# Side-chain changes in a minibinder for an Enterococcus DUF5085 protein

The target is a DUF5085 domain-containing protein from Enterococcus.

Target sequence: MKIEKRPLYMKNLISFTKEIHPSDWEKGLTTLEVLELEDGLYQTGPLFFSIKDVPDNEEKAFTFYMPINWTTEFPPELTTVAFIDELSIDEAVLLRQADNEDNFLSARKLIDKYAEEEQLILDEETFVVCIEAYGEYILDIYVPIKDVI

Starting binder: QVFDEVEKLAKKRNGKLSIAFLILFLLQLLEDNDDEFLDDDEIEEIVDEFLERFPKNGNPKVREILLRILRLWFGR

A model of the two together, with the target as the first chain:
């Protein structure tokens, strides 16, 4: 496994937010397939999600993202979905790994150890970029750097 | 009751609300009944009623995606 520093930059995102058990991460991505039904709306980049811990809870706060070609609006009654103009992380710690169901939580721990050694202050949010290969996902795990000690 | 709310939203938007957003709203409303699991017959009933109420969206892909999503979140 290789750890490096890279930016993460995405534009025109539809987001879907839900508290789920981390083992259910693929459910959120599958739900975004509904957007295939939208004429003129196209995925322009990899699907990704972010995770925040919820204290004393096995479920975590997930936000699932689809980059798209166009801006869109949602009715206010639909509260789980939003449009995000831009997600810009100037520098993050990246760990690249093949798909493994629970691997992104273990990857966060490795990134935390690296940050301790490198005297980096990390954000609490973990981003997981899902790259499709051979009918499965390869996961790139990014954690934003907030500061340097 | 659930379909009354989805249809109310669709009528409020003059039928201009996309099928994808109606499906997401249906999912949101069904999740409000947390103690309910749905068997295959119940899921198919929901799909049939959705397509019956929104017939201009009778694309076979709509049925396929709706079935998959409902089974994913509410199946046993």
């Amino acid at each position: 496994m290789k750890i490096e520093k890279r930016p993460l930059y995405m534009k025109n995102l539809i987001s879907f937010t839900k508290e789920i058990h981390p083992s259910d991460w693929e459910k959120g991505l599958t739900t975004l397939e509904v957007l295939e039904l939208e004429d003129g709306l196209y995925q322009t980049g990899p699907l990704f999600f972010s995770i925040k811990d919820v204290p004393d809870n096995e479920e975590k706060a997930f936000t699932f993202y689809m980059p798209i070609n166009w801006t869109t609006e949602f009715p206010p009654e639909l509260t789980t979905v939003a449009f995000i103009d831009e997600l810009s992380i100037d520098e993050a710690v990246l760990l690249r790994q093949a798909d493994n169901e629970d691997n992104f939580l273990s990857a966060r721990k490795l990134i935390d150890k690296y940050a301790e050694e490198e005297q980096l202050i990390l954000d609490e949010e973990t981003f997981v970029v899902c790259i499709e290969a051979y009918g499965e996902y390869i996961l790139d795990i990014y954690v934003p750097i907030k500061d340097v000690i | 009751q659930v379909f009354d709310e989805v249809e109310k939203l669709a009528k409020k938007r003059n039928g201009k609300l996309s099928i994808a957003f109606l499906i997401l709203f249906l999912l949101q409303l069904l999740e409000d009944n947390d103690d309910e699991f749905l068997d295959d017959d119940e899921i198919e009933e929901i799909v049939d009623e959705f397509l019956e109420r929104f017939p201009k969206n009778g694309n076979p892909k709509v049925r396929e995606i709706l079935l998959r999503i409902l089974r994913l979140w509410f199946g046993r």

All structures and outcomes here are predictions from a model, unverified by measurement.

## Trial 1: Position 68

Consider asparagine in place of the binder's Arg68. Relative to the starting design, predicted affinity is neither raised nor lowered. Arginine, in helix 4, lies against the target's Thr30 and forms a salt bridge with Glu33. Asparagine keeps neither contact, so both seem dispensable. The starting sequence remains the working design.

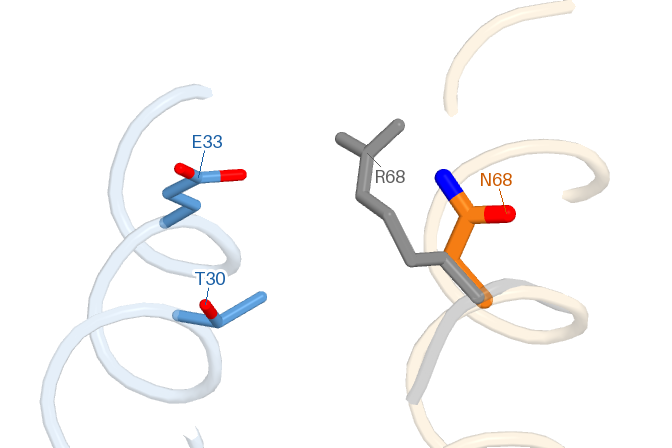
Asparagine in place of Arg68 near the target's Thr30 and Glu33, with the old side chain gray, the new one orange and target residues blue. These views use one predicted model apiece and draw its polar contacts as dashes; the discussion ignores those that don't recur across predictions.

## Trial 2: Positions 9, 18, 69 and 72

Carrying phenylalanine in place of Leu9, glutamate in place of Ser18, histidine in place of Ile69 and phenylalanine in place of Leu72, the binder is expected to attach far less firmly. Ser18's hydrogen bond to the target's Glu38 gives way to a pairing of negative charges, a plausible but unisolated cause. Phe72 also loses the target's Lys27, while Phe9 and His69 add contacts. None is kept.

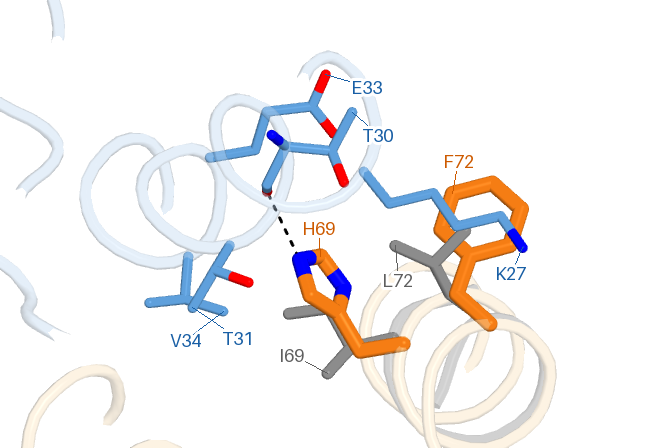
Histidine in place of Ile69 and phenylalanine in place of Leu72, near the target's Lys27, Thr30 and Val34.

## Trial 3: Positions 19, 61, 68 and 73

Against the target, glutamate in place of Ile19, histidine in place of both Lys61 and Arg68, and tyrosine in place of Trp73 make for an essentially unchanged binder in the model. Salt bridges to the target's Glu33 and Glu36 vanish and packing on Leu37 thins, apparently at little cost. Tyrosine preserves tryptophan's contact with the target's Lys27 and hydrogen bond to Thr31. The working design stands.

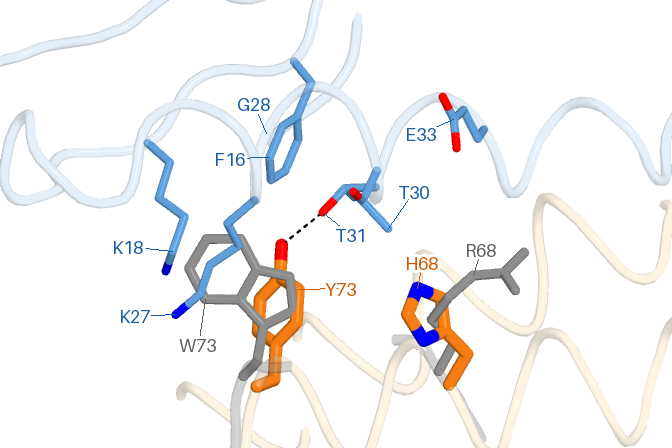
Tyrosine in place of Trp73 and histidine in place of Arg68, near the target's Lys27, Thr31 and Glu33.

## Trial 4: Position 61

Predicted affinity with arginine in place of Lys61 stands level with that of the working design. Both long, positive side chains pair with the target's Glu36 and rest on Leu37, which probably makes them interchangeable. Lysine stays.

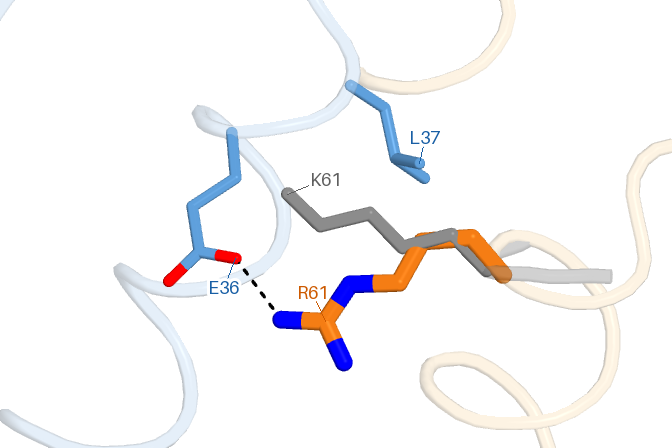
Arginine in place of Lys61, beside the target's Glu36 and Leu37.

## Trial 5: Position 24

Alanine in place of Leu24 makes computed binding no different. Leucine, in helix 2, spans the target's Val34 and Leu78, whereas alanine meets Val81. Binder residue 19 gains contact with the target's Glu38 as helix 1 loses its hold on Glu77, so a shift in pose may compensate for the smaller side chain. Leucine is retained.

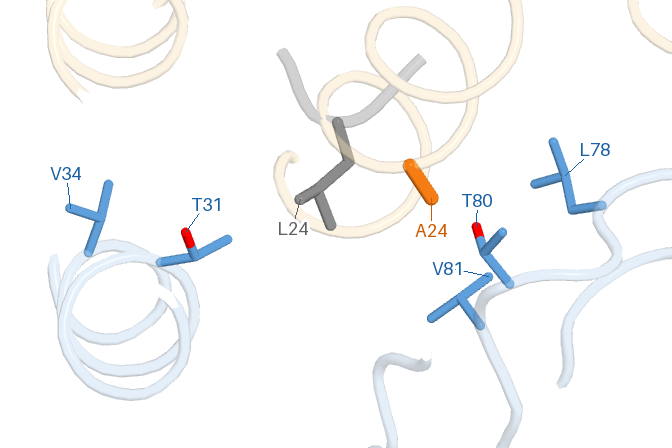
Alanine in place of Leu24, among the target's Val34, Leu78 and Val81.

## Trial 6: Position 68

With aspartate in place of Arg68, predicted binding is about the same as for the working design. Contact with the target's Thr30 and Glu33 again disappears. That even a reversed charge is tolerated suggests the salt bridge contributes little. The change is not adopted.

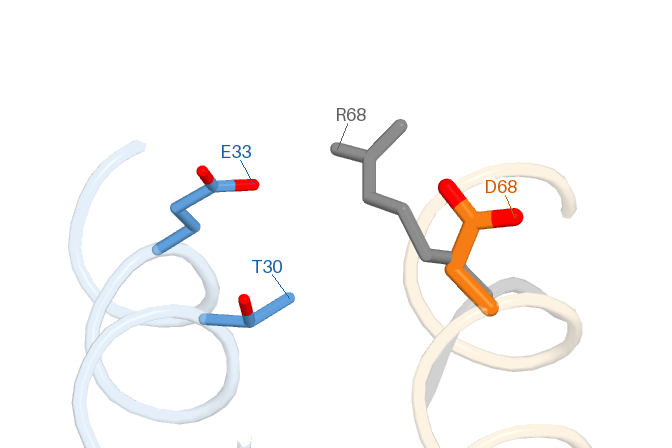
Aspartate in place of Arg68, near the target's Thr30 and Glu33.

## Trial 7: Position 20

Consider methionine in place of the binder's Ala20. Modelled affinity neither rises nor falls. The longer side chain keeps alanine's contacts with the target's Val34, Leu35 and Glu38 and reaches Phe74. However, the binder's Ile23 and Ile69 come away from Val34, perhaps cancelling the gain. Alanine stays.

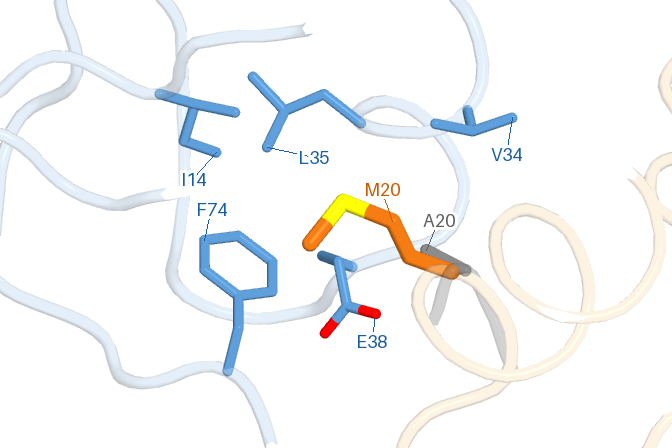
Methionine in place of Ala20, beside the target's Val34, Leu35, Glu38 and Phe74.

## Trial 8: Position 69

Carrying glutamine in place of Ile69, the binder is predicted to attach with equal firmness. Glutamine preserves packing on the target's Thr31 and Val34 and adds hydrogen bonds to Thr31, Glu33 and the Thr30 backbone. These may only repay the cost of taking an amide out of water. The working design is unchanged.

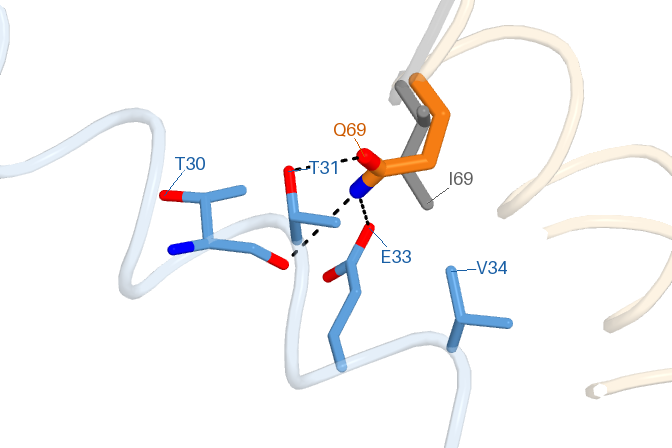
Glutamine in place of Ile69, beside the target's Thr30, Thr31, Glu33 and Val34.

## Trial 9: Position 73

Against the target, threonine in place of Trp73 makes for a worse binder in the model. Tryptophan covers the target's Lys18, Ile20 and Lys27 and hydrogen-bonds to Thr31; threonine only grazes Lys18 and Thr31. Since tyrosine kept that bond in trial 3, threonine's short reach is a likely problem. Tryptophan stays.

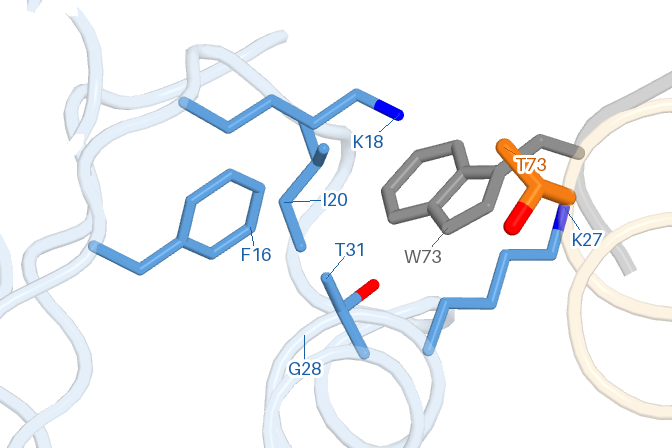
Threonine in place of Trp73, near the target's Lys18, Ile20, Lys27 and Thr31.

## Trial 10: Position 21

Predicted affinity with threonine in place of Phe21 stands above that of the working design. This helix 2 position trades contact with the target's Phe74 for Pro75, and the binder's Gln28 gains a hydrogen bond to the target's Thr80 backbone. That bond also appeared in trials 1 and 7 without benefit, so the contacts do not fully explain the result. A smaller side chain may simply fit this target loop more easily. The variant becomes the working design.

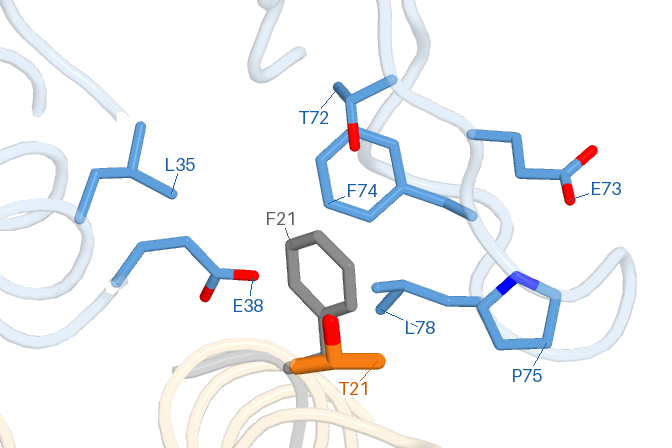
Threonine in place of Phe21, beside the target's Phe74 and Pro75.

## Trial 11: Positions 3, 69, 72 and 73

Leucine in place of Phe3, valine in place of Leu72, and glutamine in place of both Ile69 and Trp73 make predicted binding stronger. Gln73 replaces broad aromatic packing with hydrogen bonds to the target's Lys18, Thr31 and Lys27 backbone, and Gln69 bonds to the Thr30 backbone. Val72 keeps leucine's contacts, while position 3 has no lasting ones. Amides plausibly suit this polar patch, but no single change can be credited, and Gln69 alone was neutral earlier. All four enter the working design.

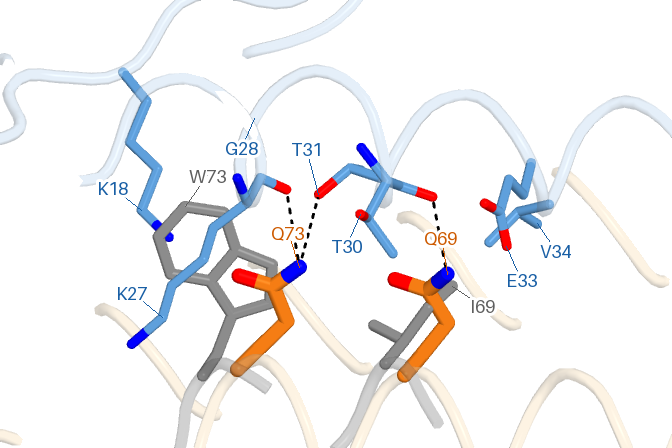
Glutamine in place of both Trp73 and Ile69, near the target's Lys18, Lys27, Thr30 and Thr31.

## Trial 12: Position 62

With serine in place of Val62, computed binding is about the same as for the working design. Both touch the target's Leu37, suggesting that this contact does not depend on a hydrophobic side chain. Valine is retained.

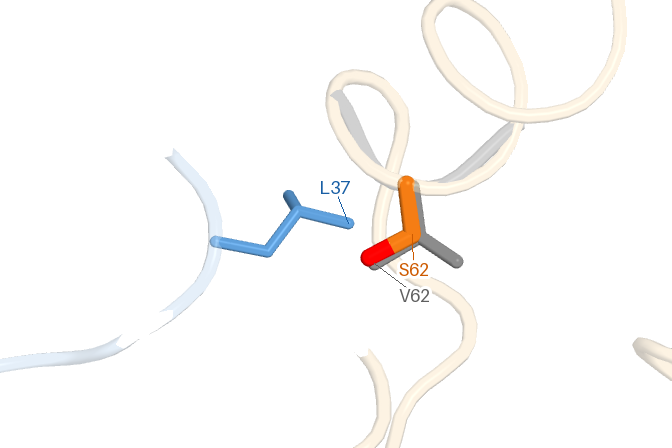
Serine in place of Val62, beside the target's Leu37.

## Trial 13: Positions 24, 25, 62 and 73

Consider lysine in place of Leu24, tryptophan in place of Phe25, phenylalanine in place of Val62 and serine in place of Gln73. Predicted affinity is sharply lowered. The model cannot place this binder reliably, so its contacts are unknown. Lysine may bury a charge between the target's Val34 and Leu78, the larger rings may crowd the interface, and serine may be too short to replace Gln73's hydrogen bonds. All are discarded.

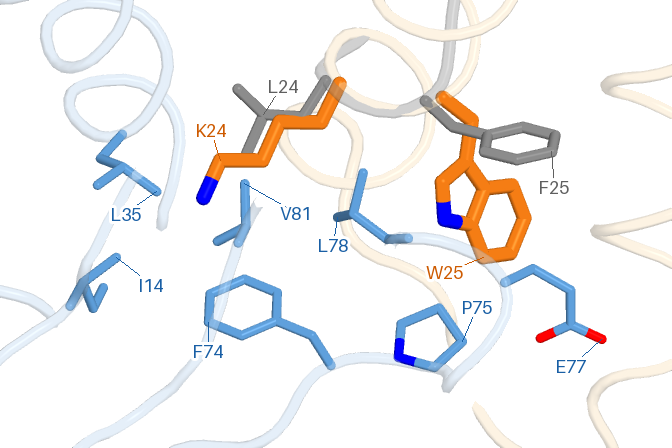
Lysine in place of Leu24 and tryptophan in place of Phe25, laid onto the earlier design's pose near the target's Leu35, Glu77 and Leu78.

## Trial 14: Position 13

Carrying tyrosine in place of Arg13, the binder is expected to attach just as firmly. Arginine, in helix 1, forms a salt bridge with the target's Glu77. Tyrosine hydrogen-bonds to the same residue and lies against Pro75, apparently an even trade. Arginine stays.

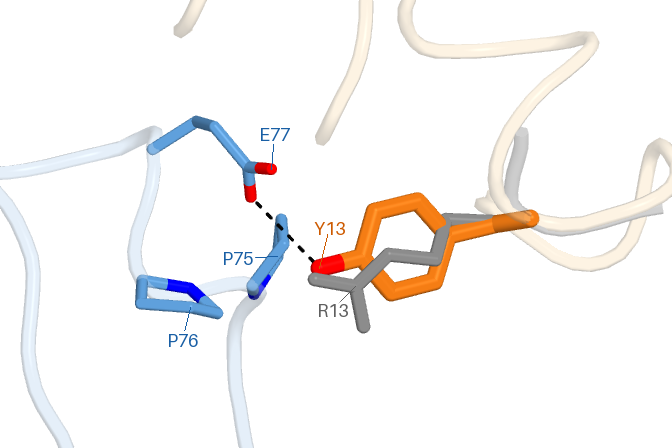
Tyrosine in place of Arg13, beside the target's Pro75 and Glu77.

## Trial 15: Positions 17, 20, 25 and 31

Against the target, histidine in place of Leu17, serine in place of Ala20, tyrosine in place of Phe25 and alanine in place of Glu31 make for a worse binder in the model. His17 and Tyr25 keep their predecessors' contacts, and Ser20 adds a hydrogen bond to the target's Glu38. Yet the binder's Glu31 and Arg13 salt bridges, to the target's Lys18 and Glu77 respectively, are gone. Those losses, or added polarity at hydrophobic contacts, may be responsible. None is kept.

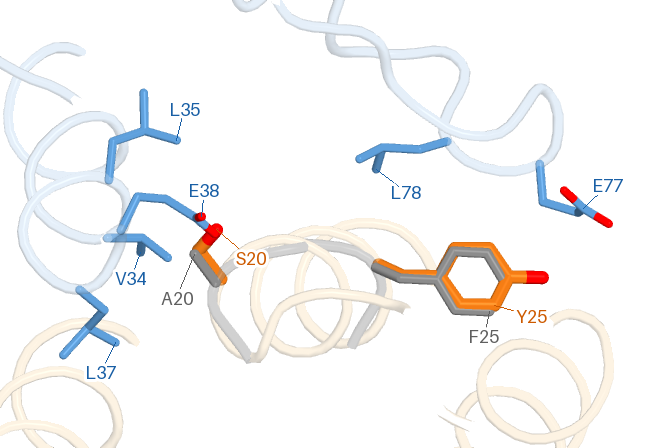
Serine in place of Ala20 and tyrosine in place of Phe25, near the target's Val34, Glu38, Glu77 and Leu78.

## Trial 16: Positions 9, 13, 25 and 28

Predicted affinity with isoleucine in place of Leu9, lysine in place of Arg13, aspartate in place of Phe25 and isoleucine in place of Gln28 stands far below that of the working design. Binder positions 9, 13 and 25 all lose the target's Glu77, which aspartate may repel, and packing on Leu78 is lost too. Isoleucine cannot reproduce Gln28's hydrogen bonds to the target's Glu77, Thr79 and Thr80. Releasing this loop probably explains the drop. The working design stands.

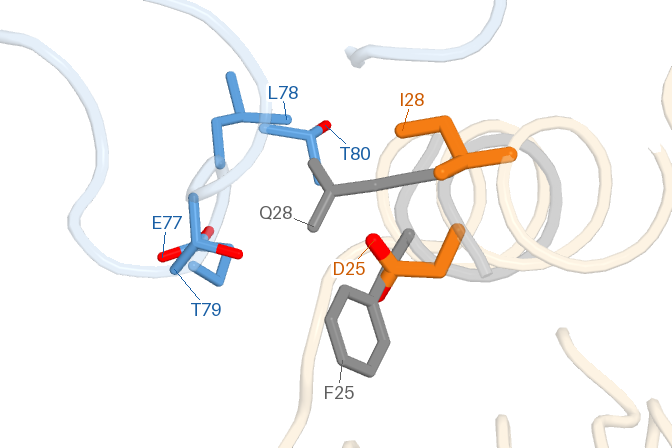
Isoleucine in place of Gln28 and aspartate in place of Phe25, along the target's Glu77 to Thr80.

## Trial 17: Positions 18, 23, 24 and 31

Asparagine in place of Ser18, alanine in place of Ile23, valine in place of Leu24 and leucine in place of Glu31 make modelled binding far weaker. Asn18 still bonds to the target's Glu38, but binder positions 20, 23 and 24 all retreat from Val34. The target's Lys18 loses its salt bridge and its hydrogen bond from the binder's Gln73. Since shrinking Leu24 alone was tolerated earlier, combined losses seem the likelier cause. The changes are dropped.

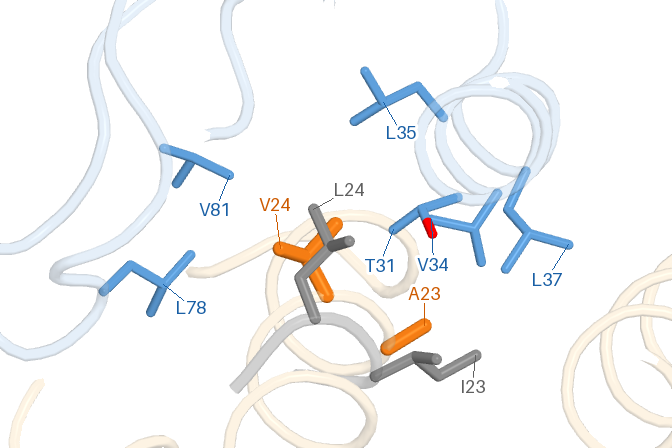
Valine in place of Leu24 and alanine in place of Ile23, near the target's Val34, Leu37 and Leu78.

## Trial 18: Positions 13, 27, 61 and 62

With alanine in place of Arg13, phenylalanine in place of Leu27, glutamate in place of Lys61 and tyrosine in place of Val62, predicted binding is weaker than for the working design. Phe27 settles against the target's Val34 and Tyr62 keeps Leu37. However, Ala13 cannot pair with the target's Glu77, Glu61 brings negative charge near Glu36, and the binder's Gln73 loses the target's Lys18. These polar penalties may outweigh the packing. None is adopted.

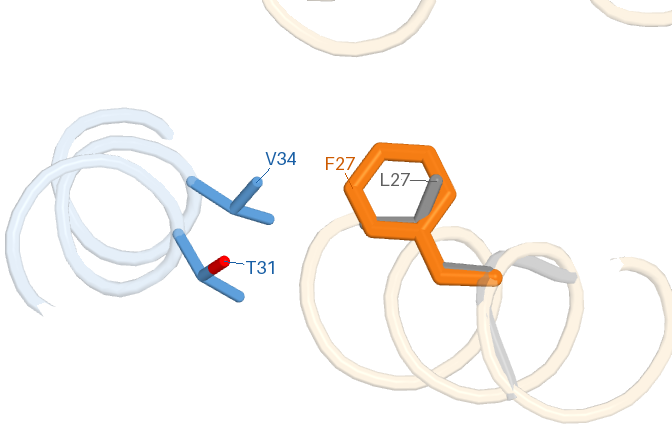
Phenylalanine in place of Leu27, beside the target's Thr31 and Val34.

## What the target wants from a binder

The best design comes from trial 11 and carries Leu3, Thr21, Gln69, Val72 and Gln73. It is predicted to bind far better than the starting design, with a confidently modelled interface.

Final binder: QVLDEVEKLAKKRNGKLSIATLILFLLQLLEDNDDEFLDDDEIEEIVDEFLERFPKNGNPKVREILLRQLRVQFGR

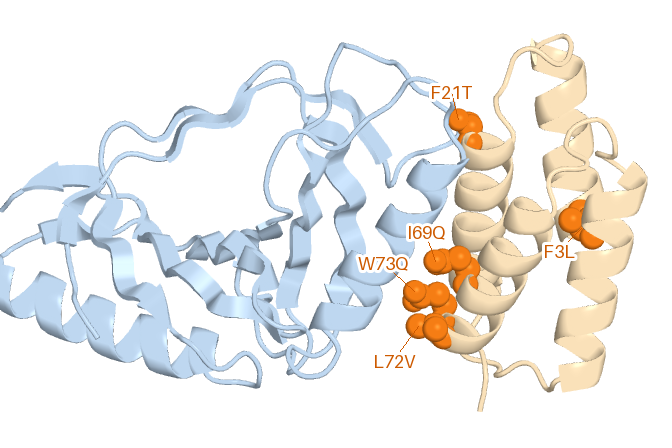
The final complex, with the target pale blue, the binder pale orange and side chains that differ from the start as orange spheres.

The predictions favor a hydrophobic center, where the binder's Ile23, Leu24, Phe25 and Ile65 cover the target's Val34, Leu37 and Leu78. Beside it, threonine is preferred to phenylalanine at binder position 21, the only gain traced to a single change.

Around this center they favor polar side chains with enough reach. The binder's Gln28 bonds to the target loop from Glu77 to Thr80, and Arg13 or a tyrosine engages Glu77. The binder's Glu31 pairs with the target's Lys18, while position 73 suits glutamine or an aromatic hydrogen-bond donor that reaches the target's Thr31. Binder position 68 is permissive, and position 62 tolerates serine.

The predictions disfavor a short side chain at binder position 73. On the less certain evidence of combined changes, they also disfavor acids at positions 18, 25 and 61 near the target's glutamates, lysine at 24, nonpolar residues at 28 and 31, and shrinking 23 and 24 together.